# Side chains at the interface between a minibinder and a single-stranded DNA-binding protein

The target, single-stranded DNA-binding protein from Enterococcus cecorum: MISVHAVGRLTKNVELRYGGEQNRAVAVFYLACKRRAKEDKATFIRCVAFDKAAEILSQYTCKGAMLEVTGELIEESYLDQSNISRKYMQVIVDKFEMLESKETMEKRKQANNSKNYDYREVNTYEQPPLDGMSEFGYLENR

The starting design, a helical minibinder of 72 residues: GPLEEAKEELKRLIRNEEGIDDAYYQFLAGKIDDARDEGDFEFIVREVSFLFSAEVARAAARIFRRLRRALQ

Computed backbone of the complex, before any changes:
Amino acid sequence: MISVHAVGRLTKNVELRYGGEQNRAVAVFYLACKRRAKEDKATFIRCVAFDKAAEILSQYTCKGAMLEVTGELIEESYLDQSNISRKYMQVIVDKFEMLESKETMEKRKQANNSKNYDYREVNTYEQPPLDGMSEFGYLENR
Amino acid sequence: GPLEEAKEELKRLIRNEEGIDDAYYQFLAGKIDDARDEGDFEFIVREVSFLFSAEVARAAARIFRRLRRALQ
Repeated sequence: MISVHAVGRLTKNVELRYGGEQNRAVAVFYLACKRRAKEDKATFIRCVAFDKAAEILSQYTCKGAMLEVTGELIEESYLDQSNISRKYMQVIVDKFEMLESKETMEKRKQANNSKNYDYREVNTYEQPPLDGMSEFGYLENR
Repeated sequence: GPLEEAKEELKRLIRNEEGIDDAYYQFLAGKIDDARDEGDFEFIVREVSFLFSAEVARAAARIFRRLRRALQ
């Protein structure tokens, strides 16, 4: 088991998805974690959260939010359209904590929104292909 | 070729996402540039599908479908 403890900032608002046979909530996100030796450089850590954790992240955090994440680093694989195995690393989230106050988070959300959200009437959205997402392992191996 | 054209199109798509942080964009663009073949590119398109809005995910999927047709 490889245990991870990471502190970093969300690179984007967390998108909530549903997938797998049980239609579980899932969120895939990156944390930008600063390196001790190079303060102006970030390491981007791919994280996956399921169920209640995914729902909370999508609802109560935003781009730039500082999180503390604890989880297990795993290697996952999937088969591409040509049946070639592709491998990647990700952190399966066991626990997370929002490190900023509710007031700070609200201010951050306002600043993000004032940065050019266009309100548009949504007629139709096409869901991303869920079969490809189930191949990333977080829906099948969680 | 078709793969390089798809890479540039995908980079423009995510660059045009409002408010994307430059360091994060460079990280993603690097992964796109490093894609060696259609399979690597497919993985990145699937990543975009999780990381971005449904509208962006759909546009990325269209780029991938066009690439597949060009490579047949």

The site spans several target strands and neighboring loops. It offers aromatic and aliphatic surface at Val28, Tyr30, Phe44, Tyr78 and Tyr88, along with positive charge at Lys12, Arg17, Arg46 and Arg86. Nothing here has been tested at the bench: all structures and binding outcomes come from computation.

Each candidate carries three mutations and is compared with the parent, the best design up to that point.

## 1. A23F, F27M and D37Q

With A23F, F27M and D37Q, predicted binding is far weaker. In the parent, binder Phe27 rests against target Tyr30 and Phe44, and binder Asp37 forms a salt bridge with target Arg86. Methionine lacks the ring, glutamine lacks the charge, and Phe23 adds bulk near target Phe44. The candidate has no reliable pose to show which matters.

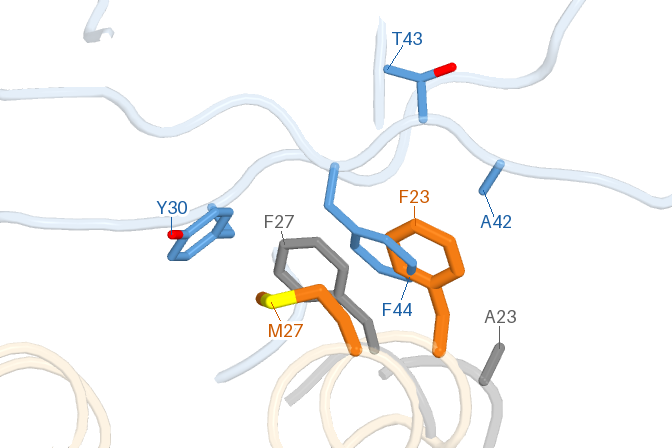
F27M and A23F overlaid on the parent's pose near target Tyr30 and Phe44, with old side chains gray, new ones orange and target residues blue. Only one of the repeated predictions is pictured each time, with dashes for its possible hydrogen bonds; some don't hold up in repeat predictions, and the text doesn't count them.

## 2. F27R, E42V and S49T

Combining F27R, E42V and S49T is computed to be highly unfavorable. Arginine puts a charge where binder Phe27 meets aromatic surface, while valine and threonine bring branched side chains, often poor helix formers, into helix 3. Either change could disturb the fit, but the complex is too uncertain to inspect.

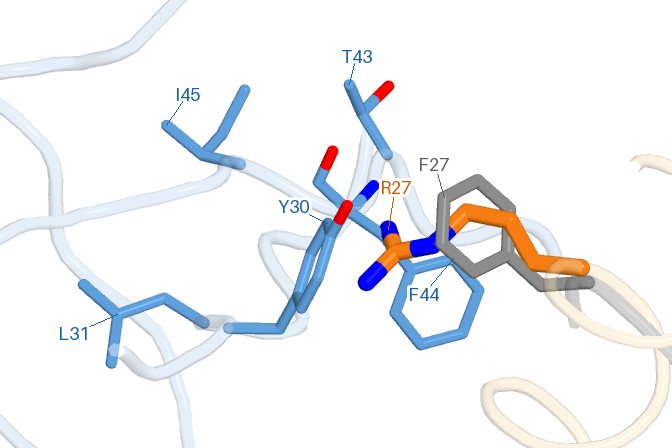
F27R overlaid on the parent's pose, with target Tyr30 and Phe44.

## 3. G19Y, F43W and F52Q

Predicted binding becomes much weaker with G19Y, F43W and F52Q, and no dependable pose emerges. Binder Gly19 makes a backbone hydrogen bond to target Lys63, from a loop that may need its flexibility. Tryptophan may crowd target Tyr78 and Tyr88, which binder Phe43 contacts, and Gln52 removes a ring that lies against target Lys12.

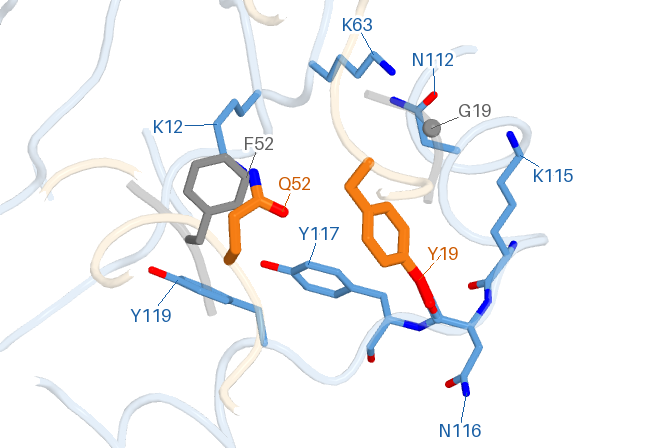
G19Y and F52Q, with target Lys12, Lys63 and Lys115.

## 4. Y24L, D37S and S53D

The candidate carrying Y24L, D37S and S53D has far weaker predicted binding. Binder Tyr24 spans target Thr11, Lys12, Tyr30 and Phe44, whereas leucine only grazes Phe44. Ser37 gives up the salt bridge to target Arg86, Asp53 finds no steady partner, and the binder shifts. Lost packing and lost charge pairing are both plausible causes.

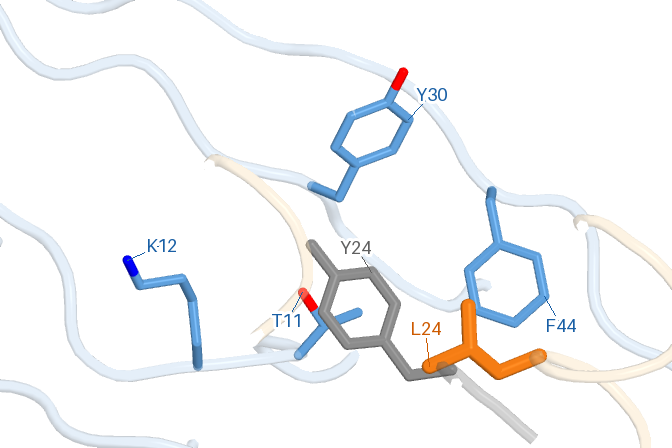
Y24L among target Thr11, Lys12, Tyr30 and Phe44.

## 5. I20V, Y24F and A54R

I20V, Y24F and A54R together make predicted binding stronger, and this candidate becomes the parent. Binder Phe24 keeps the packing partners of tyrosine, so the hydroxyl appears dispensable. Val20 and Arg54 touch the target only lightly. The backbone of binder Leu51 gains a hydrogen bond to target Lys12, while binder Glu17 loses its salt bridge to that lysine and Gly19 its bond to target Lys63. No single mutation can be credited.

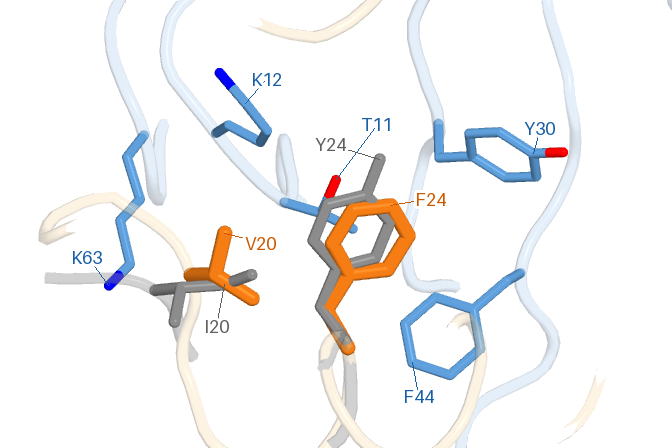
Y24F and I20V, with target Lys12, Tyr30, Phe44 and Lys63.

## 6. V20I, K31Q and R54E

Predicted binding is weaker after V20I, K31Q and R54E. All three positions make only glancing contact, before and after. The binder shifts, and its Gly19 regains the hydrogen bond to target Lys63. Even placing glutamate near target Arg17 yields no salt bridge, and the contacts leave the decline unexplained.

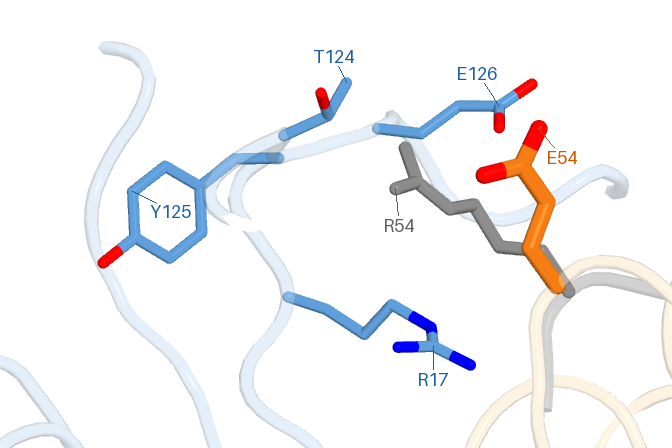
R54E near target Arg17, Tyr125 and Glu126.

## 7. G39T, E47Y and S53H

The set G39T, E47Y and S53H is computed to be strongly unfavorable, with no trustworthy placement of the binder. In the parent, binder Glu47 hydrogen-bonds to target Tyr30 and forms a salt bridge with target Arg46. Tyrosine is bulkier and cannot supply that charge. This is the likeliest cause, although the two peripheral mutations may contribute.

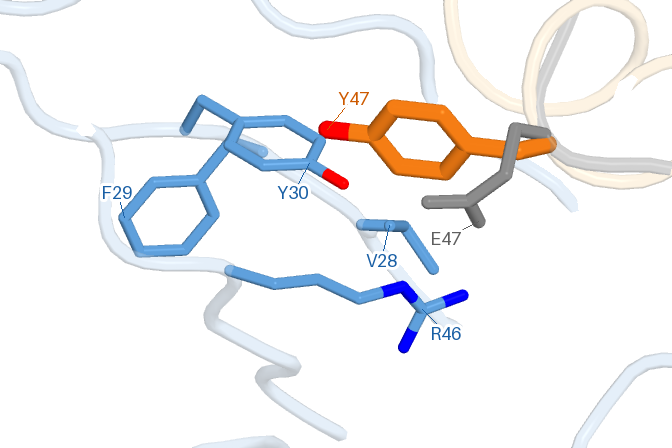
E47Y overlaid on the parent's pose, with target Val28, Tyr30 and Arg46.

## 8. F24I, F27Y and S49A

F24I, F27Y and S49A leave predicted binding much weaker. Binder Ile24 and Tyr27 both retain target Phe44 but lose Tyr30. The pose shifts, breaking the salt bridge between binder Glu47 and target Arg46, and new packing on target Leu130 and Asp131 does not compensate. As in candidate 4, an aliphatic residue at binder position 24 covers less of the site than a ring.

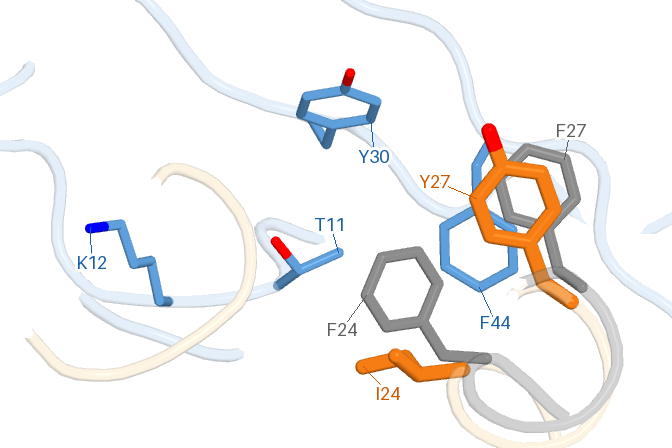
F24I and F27Y, with target Thr11, Lys12, Tyr30 and Phe44.

## 9. L51Y, F52L and F64M

For L51Y, F52L and F64M, predicted binding is far weaker and the pose is unresolved. Binder Leu51 sits against target Val28 and Tyr30, where tyrosine may be too large. The other mutations remove binder rings that contact target Lys12 and Gln81, so crowding and lost surface cannot be told apart.

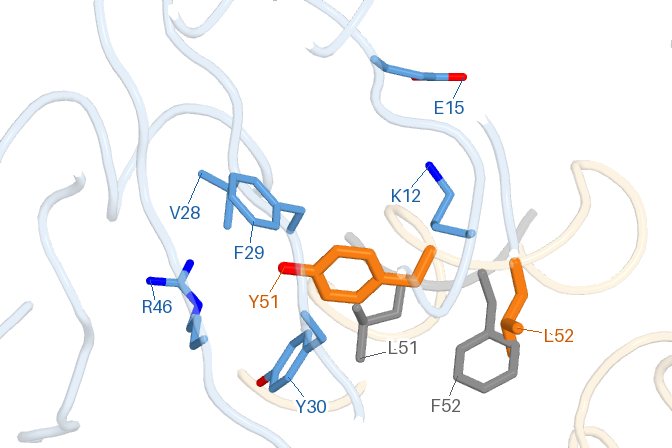
L51Y and F52L, with target Lys12, Val28 and Tyr30.

## 10. D21F, F24L and E42D

Introducing D21F, F24L and E42D is computed to be very unfavorable, and the binder has no well-defined position. Leucine again replaces the ring at binder position 24, while Phe21 puts a hydrophobic group on a peripheral loop. Asp42 shortens a side chain that contacts target Asp80 and Gln81, without removing the like charge near Asp80.

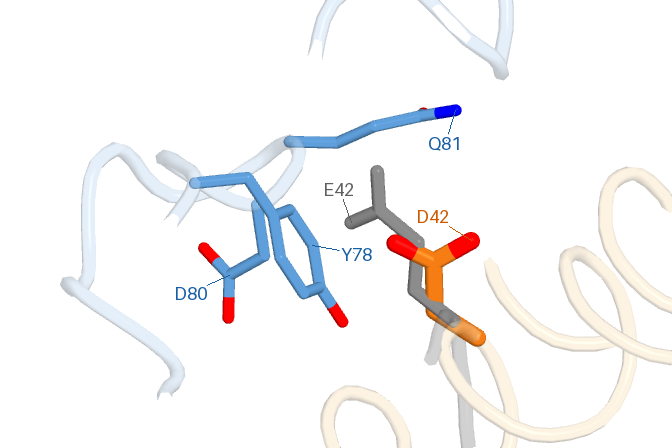
E42D beside target Tyr78, Asp80 and Gln81.

## 11. R46M, R54D and R68D

Predicted binding is far weaker with R46M, R54D and R68D. Binder Arg46 lies against target Tyr78 and binder Arg68 against target Gln81. Arginine's flat, charged end suits aromatic and amide partners, but the mutations also make the binder considerably more negative. Without a credible pose, these explanations remain inseparable.

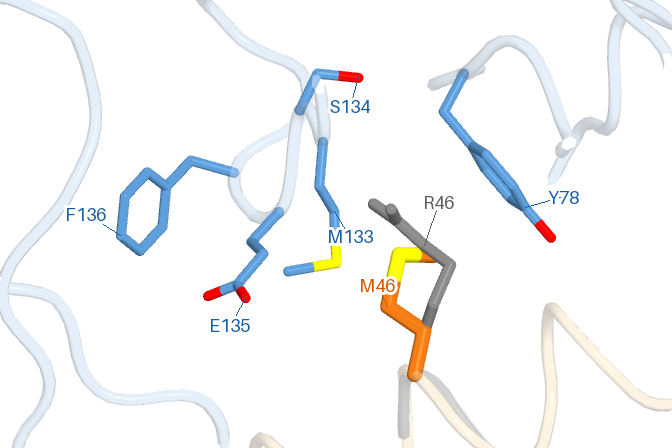
R46M overlaid on the parent's pose, with target Tyr78, Glu135 and Phe136.

## 12. E42D, F52L and R54Q

E42D, F52L and R54Q also give much weaker predicted binding and an uncertain complex. Binder Asp42 has less reach toward target Gln81, and Gln54 removes a peripheral charge. Leu52 recurs from candidate 9, which suggests, without proving, that the ring of binder Phe52 matters against target Lys12.

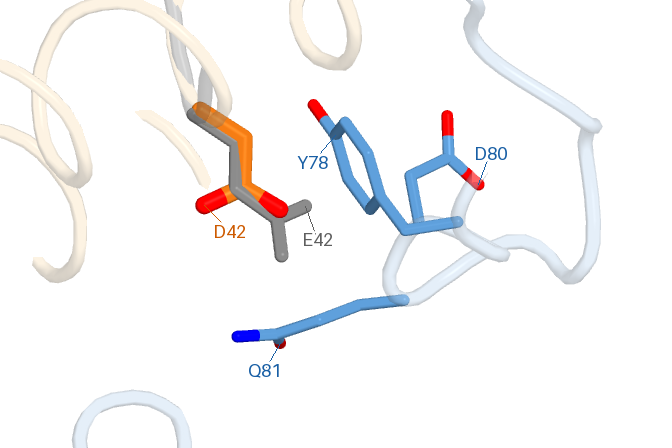
E42D with target Tyr78, Asp80 and Gln81.

## 13. N16E, E38S and F50V

The combination N16E, E38S and F50V is computed to be favorable and is carried forward as the parent. Binder Val50 keeps contact with target Val28 and drops phenylalanine's contact with target Glu135, so a small hydrophobic residue seems sufficient. Binder Arg68 gains a hydrogen bond to target Gln81. Positions 16 and 38 have no steady target contact, though indirect effects remain possible.

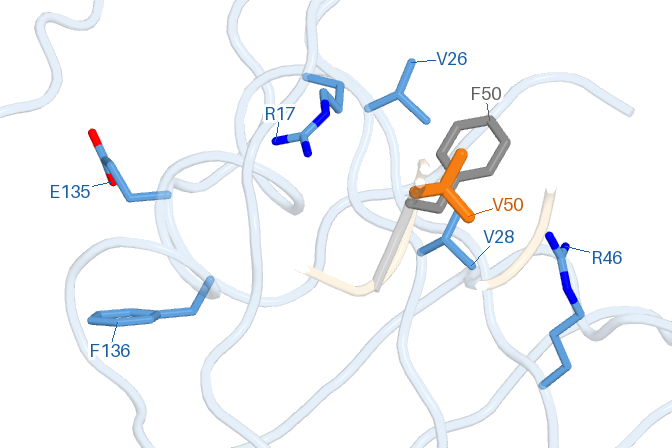
F50V near target Arg17, Val28, Glu135 and Phe136.

## 14. A23S, F27W and E42D

With A23S, F27W and E42D, predicted binding is essentially unchanged, and the parent stays. Binder Trp27 preserves packing on target Tyr30 and Phe44, which Ser23 merely brushes. Binder Asp42 trades target Asp80 and Gln81 for a salt bridge with Arg142, and binder Asp21 gains a backbone hydrogen bond with target Thr11. E42D is thus tolerated here, casting suspicion on its companions in candidates 10 and 12.

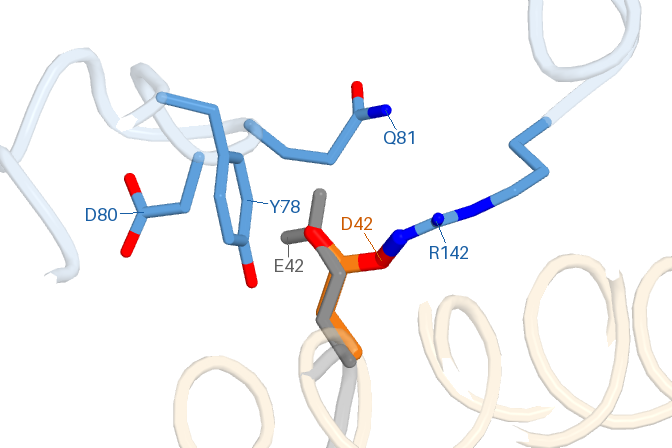
E42D with target Asp80, Gln81 and Arg142.

## 15. D21G, F27E and S49N

D21G, F27E and S49N are computed to be highly unfavorable together, leaving no reliable pose. Glutamate at binder position 27 puts a charge against target Tyr30 and Phe44, probably a poor exchange for a ring. Gly21 may also loosen its loop, and Asn49 may disturb the backbone that bonds to target Arg17.

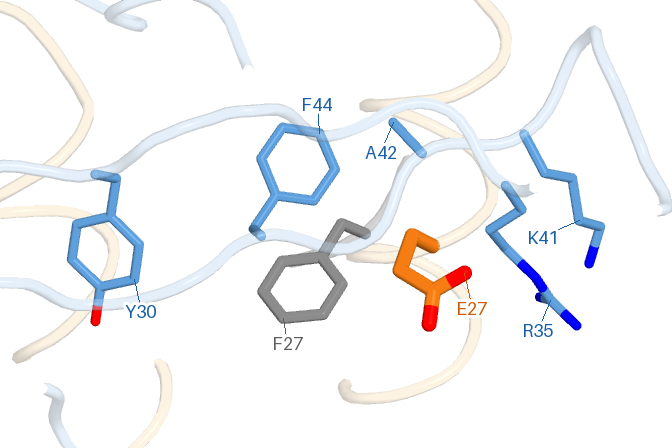
F27E near target Tyr30, Arg35, Lys41 and Phe44.

## 16. E17Q, Y25K and K31Q

Predicted binding is stronger with E17Q, Y25K and K31Q, and the candidate replaces the parent. None of these binder positions steadily contacts the target, before or after. Binder Asp21 gains packing and a backbone hydrogen bond with target Thr11, but candidate 14 gains these without improving. The benefit may be indirect, since the contacts do not fully account for it.

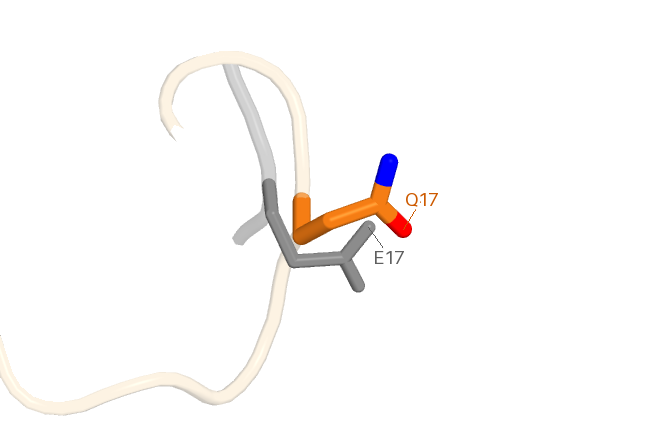
E17Q, with no target residue close enough to be drawn.

## 17. D21Q, D37G and R68Y

After D21Q, D37G and R68Y, predicted binding is much weaker and the pose is indeterminate. Glycine removes the charge that binder Asp37 pairs with target Arg86. The other mutations alter the binder loop bonded to target Thr11 and replace the arginine bonded to target Gln81. Any of these could contribute.

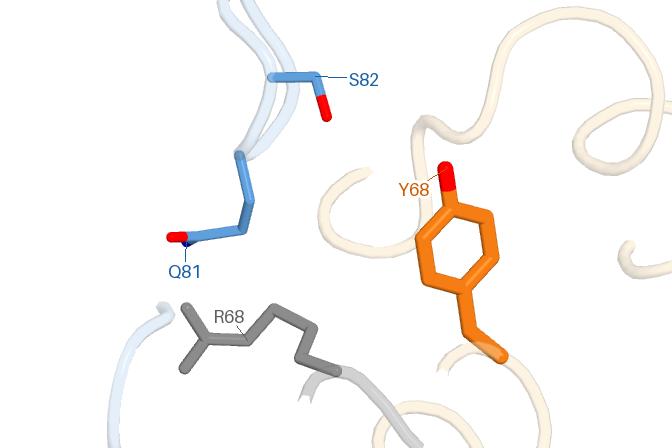
R68Y overlaid on the parent's pose, with target Gln81 and Ser82.

## 18. E55K, R58K and R68H

E55K, R58K and R68H leave predicted binding about the same, so the parent is retained. Binder positions 55 and 58 make no steady target contact, and His68 only skims target Gln81, suggesting that arginine's hydrogen bond is not essential. Binder Phe27 and Leu51 also lose packing on target Tyr30 and Phe29, respectively, without evident cost.

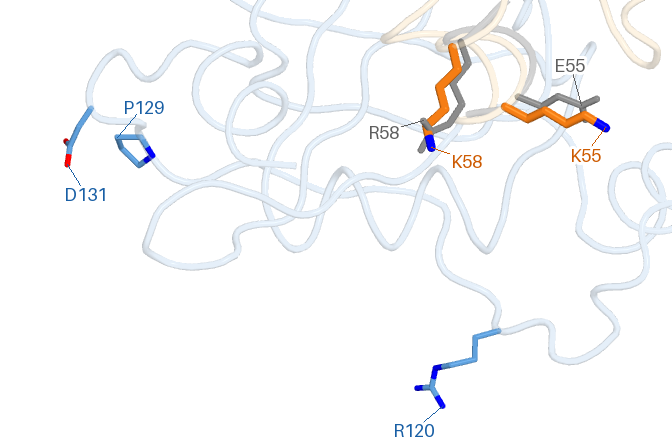
R58K and E55K near target Arg120, Pro129 and Asp131.

## The resulting design

Candidate 16 is the best overall, with a confidently modelled interface and far stronger predicted binding than the start. It carries N16E, E17Q, I20V, Y24F, Y25K, K31Q, E38S, F50V and A54R.

Its sequence: GPLEEAKEELKRLIREQEGVDDAFKQFLAGQIDDARDSGDFEFIVREVSVLFSREVARAAARIFRRLRRALQ

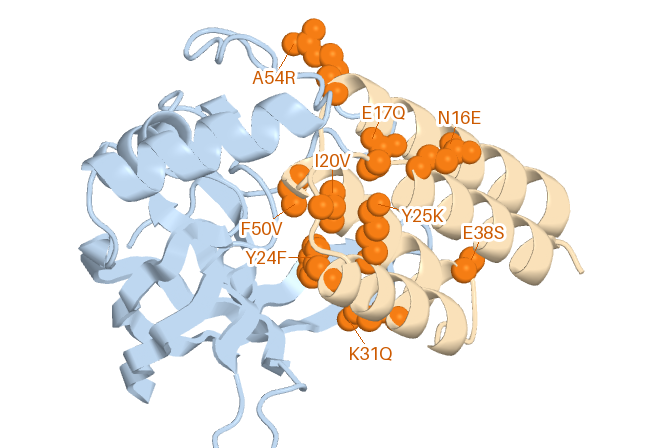
The whole final complex, with the target pale blue, the binder pale orange and side chains that differ from the start as orange spheres.

## What this target wants from a binder

The predictions favor aromatic rings over target Tyr30 and Phe44: phenylalanine or tyrosine at binder position 24, and phenylalanine at 27, where tryptophan is tolerated. They favor keeping binder Phe43 against target Tyr78 and Tyr88, and binder Phe52 against target Lys12. Near target Val28, modest aliphatic residues serve, as binder Val50 and Leu51 show.

Around this packing, the favored designs pair acids with the target's arginines: binder Glu47 with Arg46, and binder Asp37 and Asp40 with Arg86. The backbone of binder residues 49, 51 and 52 hydrogen-bonds to target Arg17 and Lys12. Binder positions 42 and 68 allow some variation.

The predictions argue against aliphatic residues at binder position 24, charges at 27, extra bulk at 43 and 51, and loss of the acid at 37 or 47. Because the mutations come in groups, each of these preferences is an inference.